A methionine at the end of a helix lay among leucines and an isoleucine on the target, a helix-turn-helix transcriptional regulator from Heliorestis, or possibly one domain of it. Lysine, arginine, histidine and glutamate side chains bordered this hydrophobic patch. The binder was a nanobody of 121 residues, numbered sequentially along its chain. All structures and effects on binding were computed, and none was measured.

Target sequence: MVNIASRVRDIRINKGIKQADIAEKMGLRHATYNRLETGARRLRAEHIPLIAEALGVTMAQLFGENTVESEETNKS

Starting design: DVQLQESGGGSVQAGGSLTLSCTASGLFFRVTDVGWYRQAPGKERELIATIKALGSTKYKDSVQGRFIITRDNTGDNTKSTVTLQMNRLKPEDTAVYYCNTRNVFDGEETWGQGTRVTVSS

Predicted starting complex, target first:
Amino acid sequence: MVNIASRVRDIRINKGIKQADIAEKMGLRHATYNRLETGARRLRAEHIPLIAEALGVTMAQLFGENTVESEETNKS
Amino acid sequence: DVQLQESGGGSVQAGGSLTLSCTASGLFFRVTDVGWYRQAPGKERELIATIKALGSTKYKDSVQGRFIITRDNTGDNTKSTVTLQMNRLKPEDTAVYYCNTRNVFDGEETWGQGTRVTVSS
Repeated sequence: MVNIASRVRDIRINKGIKQADIAEKMGLRHATYNRLETGARRLRAEHIPLIAEALGVTMAQLFGENTVESEETNKS
Repeated sequence: DVQLQESGGGSVQAGGSLTLSCTASGLFFRVTDVGWYRQAPGKERELIATIKALGSTKYKDSVQGRFIITRDNTGDNTKSTVTLQMNRLKPEDTAVYYCNTRNVFDGEETWGQGTRVTVSS
């Protein structure tokens, strides 16, 4: 099972984005955003594409299986 | 600090068209549900069109087929605009039109100051 909150956190950290900065981009207080990342506030499935866009990644990248299942960058 | 600016209002003859715009500063529009409301003199404010953050739309029956709400995100996320294309305008469409946004993660709403539309016969 993919833990979306954990994926969001990992991607944000990997891109060097602070929680405060992504929260401001999404129009949220820092504490509210933190609760989305920890799972303390429910992230509805219909809103996952919005977080992906805020992080600057595709849904495929967000779901985290790119290492073995994503073939788009490996065509060459 | 979310601020909404509506524009595009004005006077037009019946049968004409107008395009209203709602632009937010300091807000990533893509995380908001946006509604257009209108209030005619002596009437209550009414919701006439909505566009959800992911793109689905809904219209009040009185404007269905004449008004089109769209979200324009060209140019990445540096600026987002929601438009209301109003066609075949009637005198009864005369009102002040308001943009409303609701952040889908916390439900916080923001209202614009309104733009006046006058449709003369």

In the starting model, the binder's CDR3 set Phe105 against the target's Met26, Leu28, Leu36, Leu43, His47, Leu50 and Ile51, while CDR1 reached Glu53 and CDR2 touched Leu50. Each trial altered the working design, the best so far, and mutations were carried forward only where stated.

In trial 1, mutating phenylalanine 29 to asparagine and asparagine 103 to arginine rendered the binder far less sticky in the prediction. Phe29 in CDR1 had made no steady contact, whereas Asn103 in CDR3 had hydrogen bonded to the backbone of the target's Met26. The variant had no reliable pose. A long arginine may be unable to reproduce a short amide's bond, although either mutation could have been responsible.

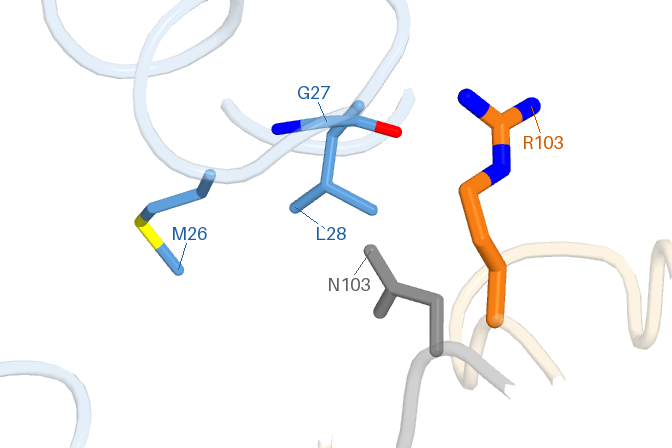
Asparagine 103 to arginine, laid onto the earlier pose by the target's Met26, Gly27 and Leu28, with the old side chain gray, the new one orange and target residues blue. These views use one predicted model apiece and draw its polar contacts as dashes; the text goes by what most predictions agree on, which may be fewer bonds.

Trial 2, arginine 30 to tyrosine with aspartate 106 to asparagine, probably impaired binding severely, according to the model. Arg30 in CDR1 had formed a salt bridge with the target's Glu53, and Asp106 in CDR3 had rested on the target's Leu28. Both mutations removed a charge, and tyrosine cannot form that bridge, but no credible complex emerged to show which loss mattered.

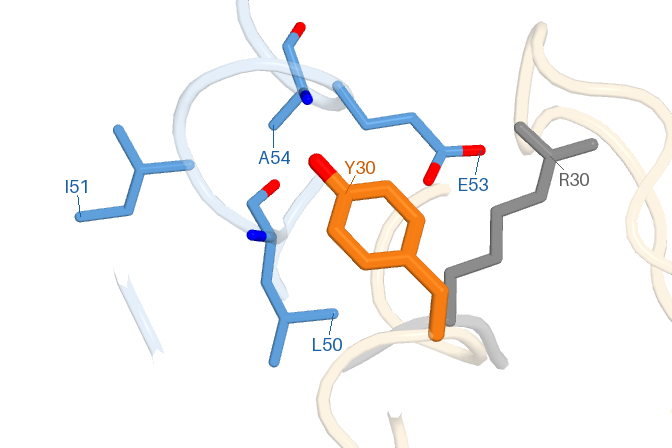
Arginine 30 to tyrosine, superposed on the earlier pose near the target's Leu50, Glu53 and Ala54.

When trial 3 introduced phenylalanine 28 to isoleucine and valine 104 to leucine, predicted binding declined sharply. Phe28 in CDR1 had only grazed the target's Lys25, while Val104 in CDR3 had lain against its His47. The variant could not be placed with confidence. Leucine is longer than valine and branches farther from the backbone, so shape may have mattered at position 104.

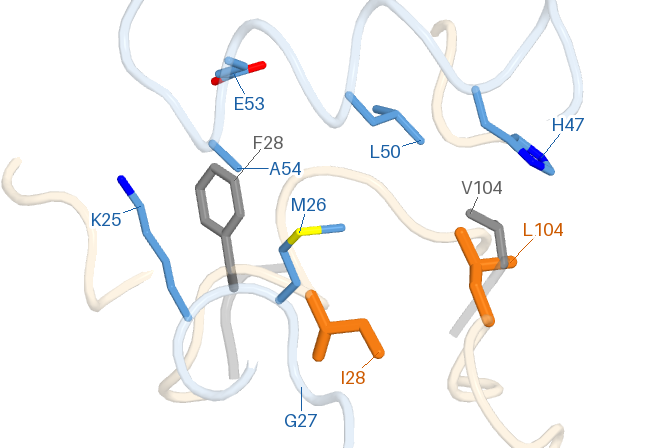
Phenylalanine 28 to isoleucine and valine 104 to leucine, laid onto the earlier pose near the target's Lys25 and His47.

In trial 4, the variant carrying phenylalanine 28 to tryptophan and alanine 53 to valine was predicted to perform on par with the working design, which was retained. The larger ring merely brushed the target's Lys25 and Met26. Val53 in CDR2 met the target's Leu50 as alanine had, but the binder's Leu54 lost its contact there. The added bulk seemingly bought little useful packing.

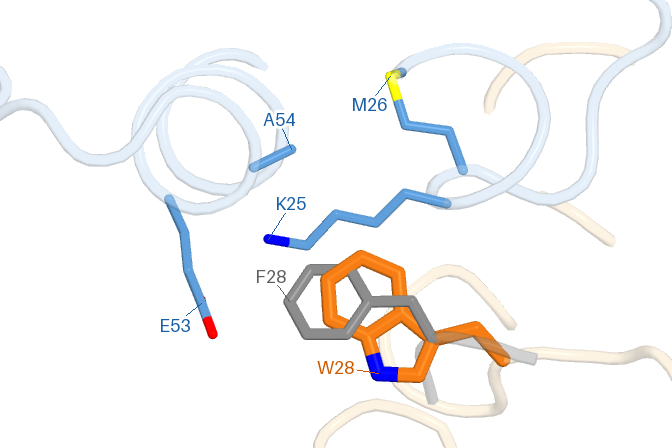
Phenylalanine 28 to tryptophan beside the target's Lys25, Met26, Glu53 and Ala54.

In trial 5, phenylalanine 28 to isoleucine and phenylalanine 29 to leucine made the modelled binder stickier, and both were carried forward. Where Phe28 had skimmed the target's Lys25, Ile28 formed a backbone-to-backbone hydrogen bond with it and lay against the target's Gly27. Position 29 still made no steady contact. Smaller side chains may have let CDR1 settle closer. Because Ile28 was accommodated here, suspicion for trial 3 shifted toward Leu104.

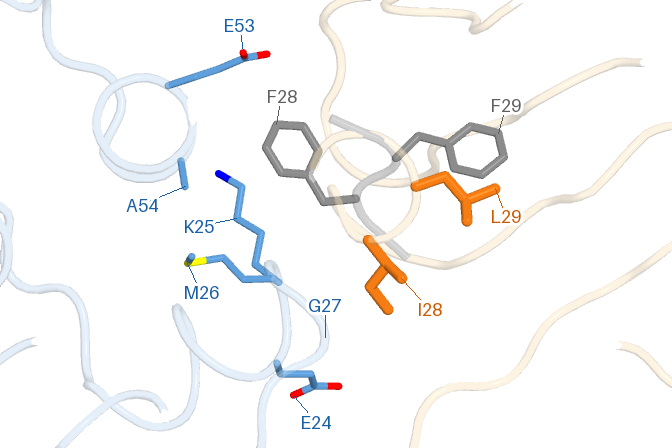
Phenylalanine 28 to isoleucine and phenylalanine 29 to leucine near the target's Lys25, Met26 and Gly27.

Trial 6, valine 104 to alanine with glutamate 108 to alanine, was expected to weaken binding greatly, and the model found no dependable pose. Glu108 in CDR3 had lacked a steady partner, whereas Val104 had touched the target's His47. Trimming valine to a methyl group plausibly removed needed packing, though an indirect role for the glutamate remained possible.

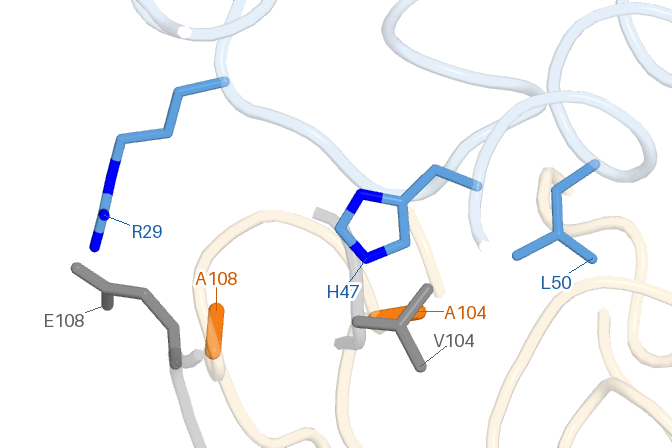
Valine 104 to alanine and glutamate 108 to alanine, with the target's Arg29, His47 and Leu50.

With leucine 54 to aspartate and valine 104 to serine in trial 7, computed binding fell steeply. The original side chains had covered the target's Leu50 and His47, respectively, and the variant had no convincing pose. Both mutations put polar groups where hydrocarbon had met the target, which would probably be costly beside a leucine.

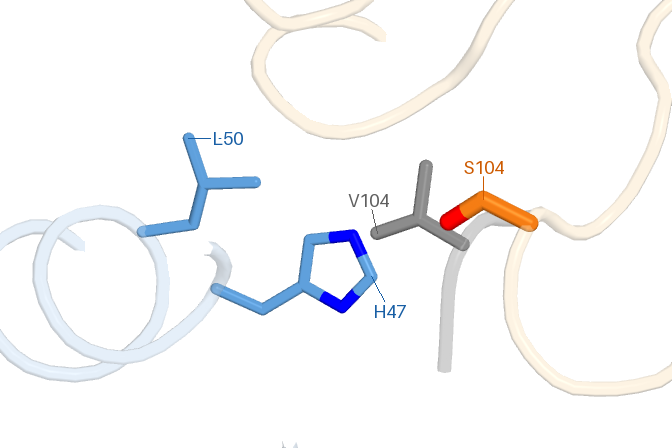
Valine 104 to serine, superposed on the earlier pose by the target's His47 and Leu50.

In trial 8, the variant with threonine 32 to serine and alanine 53 to valine outperformed the working design in the prediction and replaced it. Position 32 in CDR1 made no steady contact before or after. Val53 kept alanine's contact with the target's Leu50, offering it more hydrophobic surface, and the binder's Glu108 gained a salt bridge with the target's Arg29. Val53 had brought no net gain alongside Trp28 in trial 4, so it could not be credited alone.

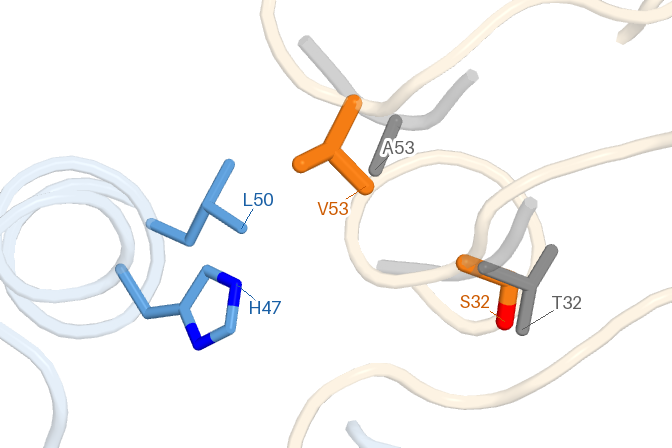
Alanine 53 to valine and threonine 32 to serine, with the target's His47 and Leu50.

In trial 9, isoleucine 28 to glycine and valine 104 to proline left the binder far less sticky by prediction, with no trustworthy pose. Ile28 had lain on the target's Gly27 and Val104 on its His47. Glycine loosens a backbone, while proline constrains it and removes an amide hydrogen, so either loop might have lost its shape.

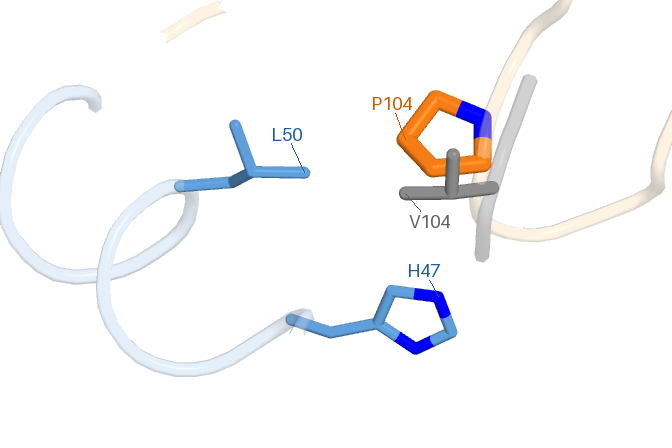
Valine 104 to proline beside the target's His47 and Leu50.

Trial 10, isoleucine 28 to phenylalanine with arginine 30 to lysine, probably improved binding, as modelled, and both mutations were kept. The restored Phe28 lay against the target's Gly27, as isoleucine had. Arg30 by then only leaned on the target's Glu53, whereas Lys30 formed a salt bridge with it. The binder's framework Val2 also reached Gly27. The recovered charge pairing was a plausible cause, though it was not tested separately.

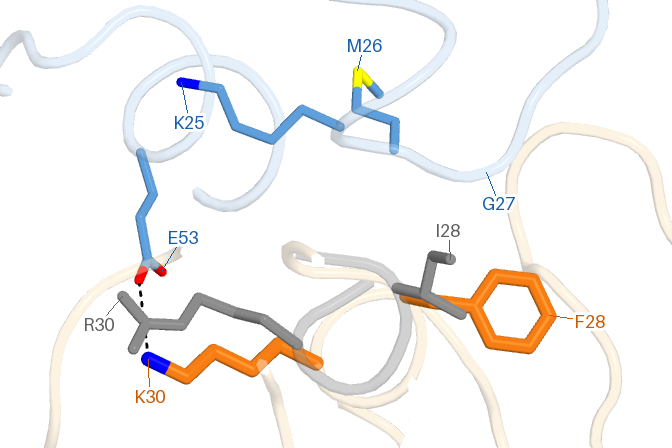
Isoleucine 28 to phenylalanine and arginine 30 to lysine near the target's Lys25, Gly27 and Glu53.

When asparagine 103 to tyrosine and phenylalanine 105 to histidine entered in trial 11, predicted binding dropped drastically and the pose became uncertain. Asn103 had bonded to the backbone of the target's Met26. Phe105 had occupied the hydrophobic patch, with a backbone hydrogen bond to the target's Arg41. A smaller, polar histidine would probably suit those leucines poorly, and tyrosine may have been too bulky to replace the amide.

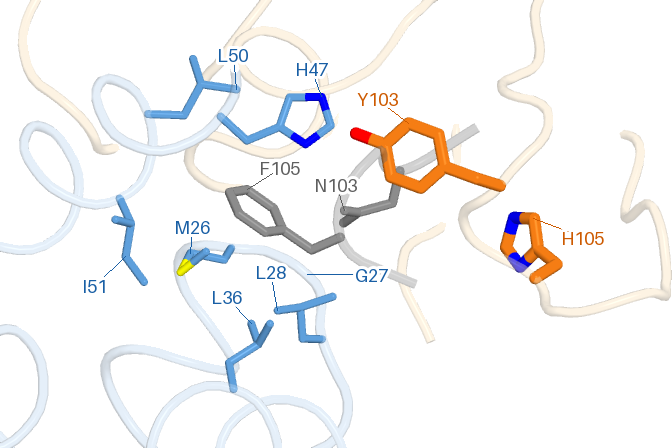
Phenylalanine 105 to histidine and asparagine 103 to tyrosine, laid onto the earlier pose among the target's Met26, Leu28, Leu36 and Leu50.

In trial 12, the variant bearing leucine 27 to tryptophan and valine 31 to threonine, both in CDR1, performed far worse than the working design in the model. Trp27 kept leucine's contacts with the target's Lys25, Glu53 and Ala54 and added Met26, but lost the backbone hydrogen bond to Lys25. Thr31 left the target's Leu50 to touch Met26 and bond to its backbone. The binder's Val104 gained a backbone hydrogen bond to His47, while its Val2, Asn77 and Phe105 lost the target's Gly27, Lys25 and Leu43, respectively. The new bonds apparently did not compensate for the disturbed fit.

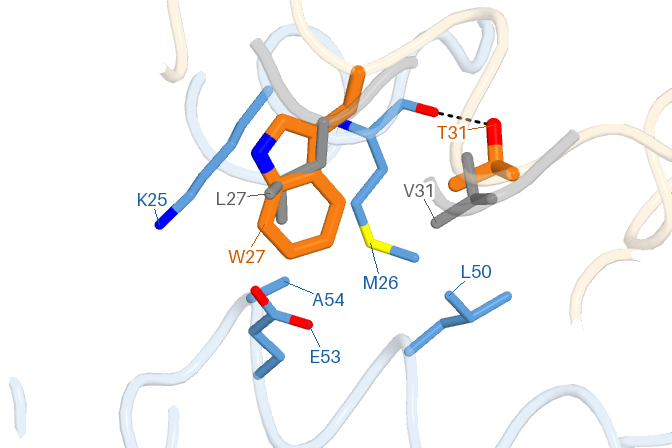
Leucine 27 to tryptophan and valine 31 to threonine near the target's Lys25, Met26, Leu50 and Glu53.

In trial 13, leucine 27 to glutamine and valine 53 to threonine made the binder less sticky in the computation. Gln27 preserved both the backbone bond and the packing with the target's Lys25, but no longer reached its Glu53 or Ala54. Thr53 still touched the target's Leu50, with a hydroxyl replacing a methyl group. Reduced hydrophobic packing at either position could explain the decline.

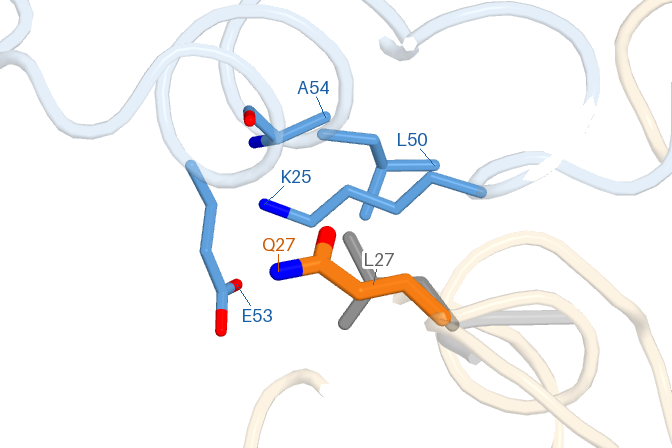
Leucine 27 to glutamine beside the target's Lys25, Leu50, Glu53 and Ala54.

Trial 14, lysine 30 to arginine with valine 104 to proline, was predicted to impair binding severely. No reliable pose remained in which to find the salt bridge to the target's Glu53 or the packing on its His47. Arginine had been compatible with earlier poses, whereas proline had now twice accompanied their loss, making it the likelier cause.

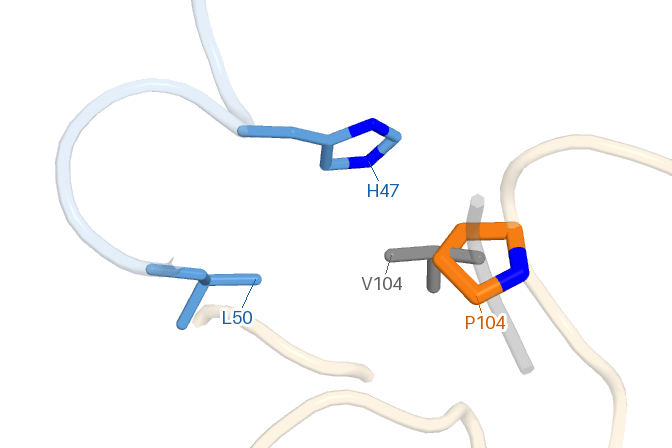
Valine 104 to proline, superposed on the earlier pose by the target's His47 and Leu50.

On introducing valine 104 to leucine and aspartate 106 to arginine in trial 15, modelled binding declined heavily and the binder could not be confidently placed. The original residues had touched the target's His47 and Leu28, respectively. Leucine may again have fitted poorly, and the reversed charge at 106 may have been repelled by the target's nearby Arg35 and Arg41.

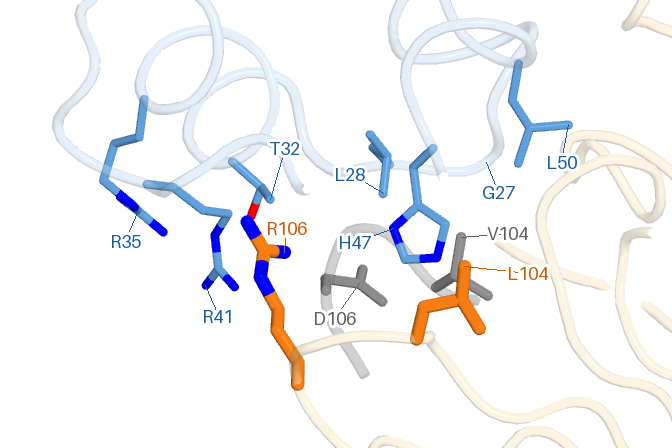
Aspartate 106 to arginine and valine 104 to leucine, laid onto the earlier pose near the target's Leu28, Arg35, Arg41 and His47.

In trial 16, the variant with phenylalanine 28 to histidine and asparagine 103 to tyrosine fared far worse than the working design by prediction, and lacked a credible pose. Phe28 had covered the target's Gly27, and Asn103 had bonded to the Met26 backbone. Position 28 had accepted several hydrophobic shapes, so the tyrosine seemed the stronger suspect, although histidine's polarity might have contributed.

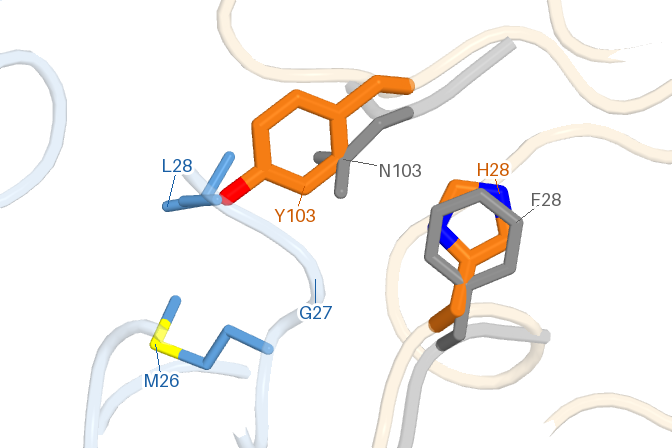
Asparagine 103 to tyrosine and phenylalanine 28 to histidine, superposed on the earlier pose by the target's Met26, Gly27 and Leu28.

In trial 17, asparagine 103 to phenylalanine and phenylalanine 105 to tryptophan rendered the predicted binder much less sticky, with no dependable placement. Phenylalanine has no side-chain group to bond to the target's Met26 backbone as asparagine had. Tryptophan may also have overfilled the space that Phe105 had occupied among the target's leucines.

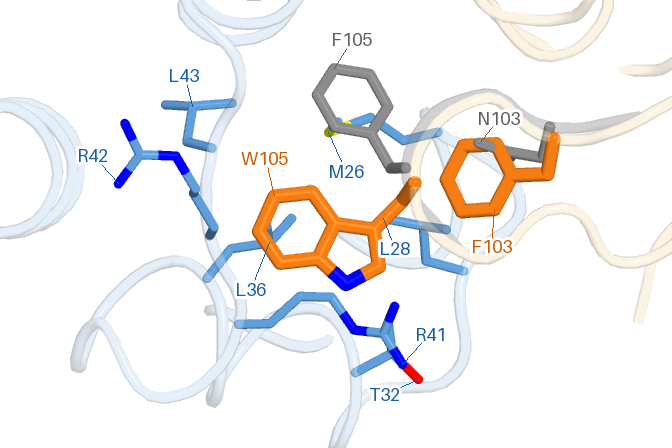
Phenylalanine 105 to tryptophan and asparagine 103 to phenylalanine, laid onto the earlier pose near the target's Met26, Leu28, Leu36 and Leu43.

Trial 18, leucine 29 to phenylalanine with lysine 30 to arginine, probably impaired binding greatly, judging by the model. Position 29 still had no steady partner, and Arg30 both touched the target's Glu53 and kept the salt bridge. Only the contact between the binder's Val2 and the target's Gly27 disappeared, so the contacts did not explain so large a decline.

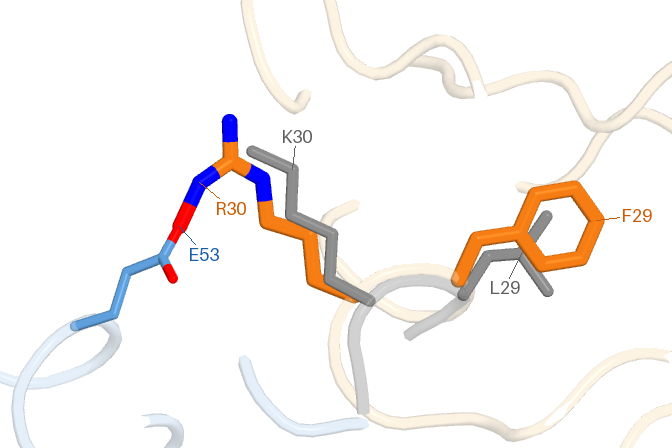
Lysine 30 to arginine and leucine 29 to phenylalanine, with the target's Glu53.

The best design was therefore that of trial 10, which carried Leu29, Lys30, Ser32 and Val53 in place of the starting residues. It had a confidently modelled interface and was predicted to bind far better than the starting design.

Final design: DVQLQESGGGSVQAGGSLTLSCTASGLFLKVSDVGWYRQAPGKERELIATIKVLGSTKYKDSVQGRFIITRDNTGDNTKSTVTLQMNRLKPEDTAVYYCNTRNVFDGEETWGQGTRVTVSS

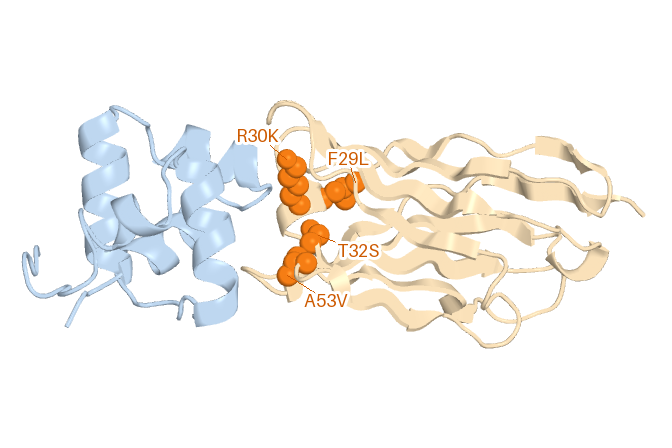
The final complex, with the target pale blue, the binder pale orange and side chains differing from the start as orange spheres.

For this target, the predictions favored an unchanged CDR3 core. Phe105 supplied a nonpolar ring for the patch around the target's Met26 and leucines, Asn103 a short hydrogen-bonding side chain for the Met26 backbone, Val104 a compact branched group against His47, and Asp106 a small acidic residue beside Leu28. Every variant altered at these positions lost its pose, although mutations always came in pairs and individual requirements remained inferences.

Around that core, the models favored leucine at binder position 27 against the target's Lys25 and Ala54, a hydrophobic residue at 28 over Gly27, and valines at 31 and 53 against Leu50. They preferred Lys30, paired with the target's Glu53, together with Leu29, which made no steady contact. They argued against replacing Val104, putting bulky residues at 103, changing the ring at 105, removing the charge at 106, or bringing polar side chains against the target's Leu50.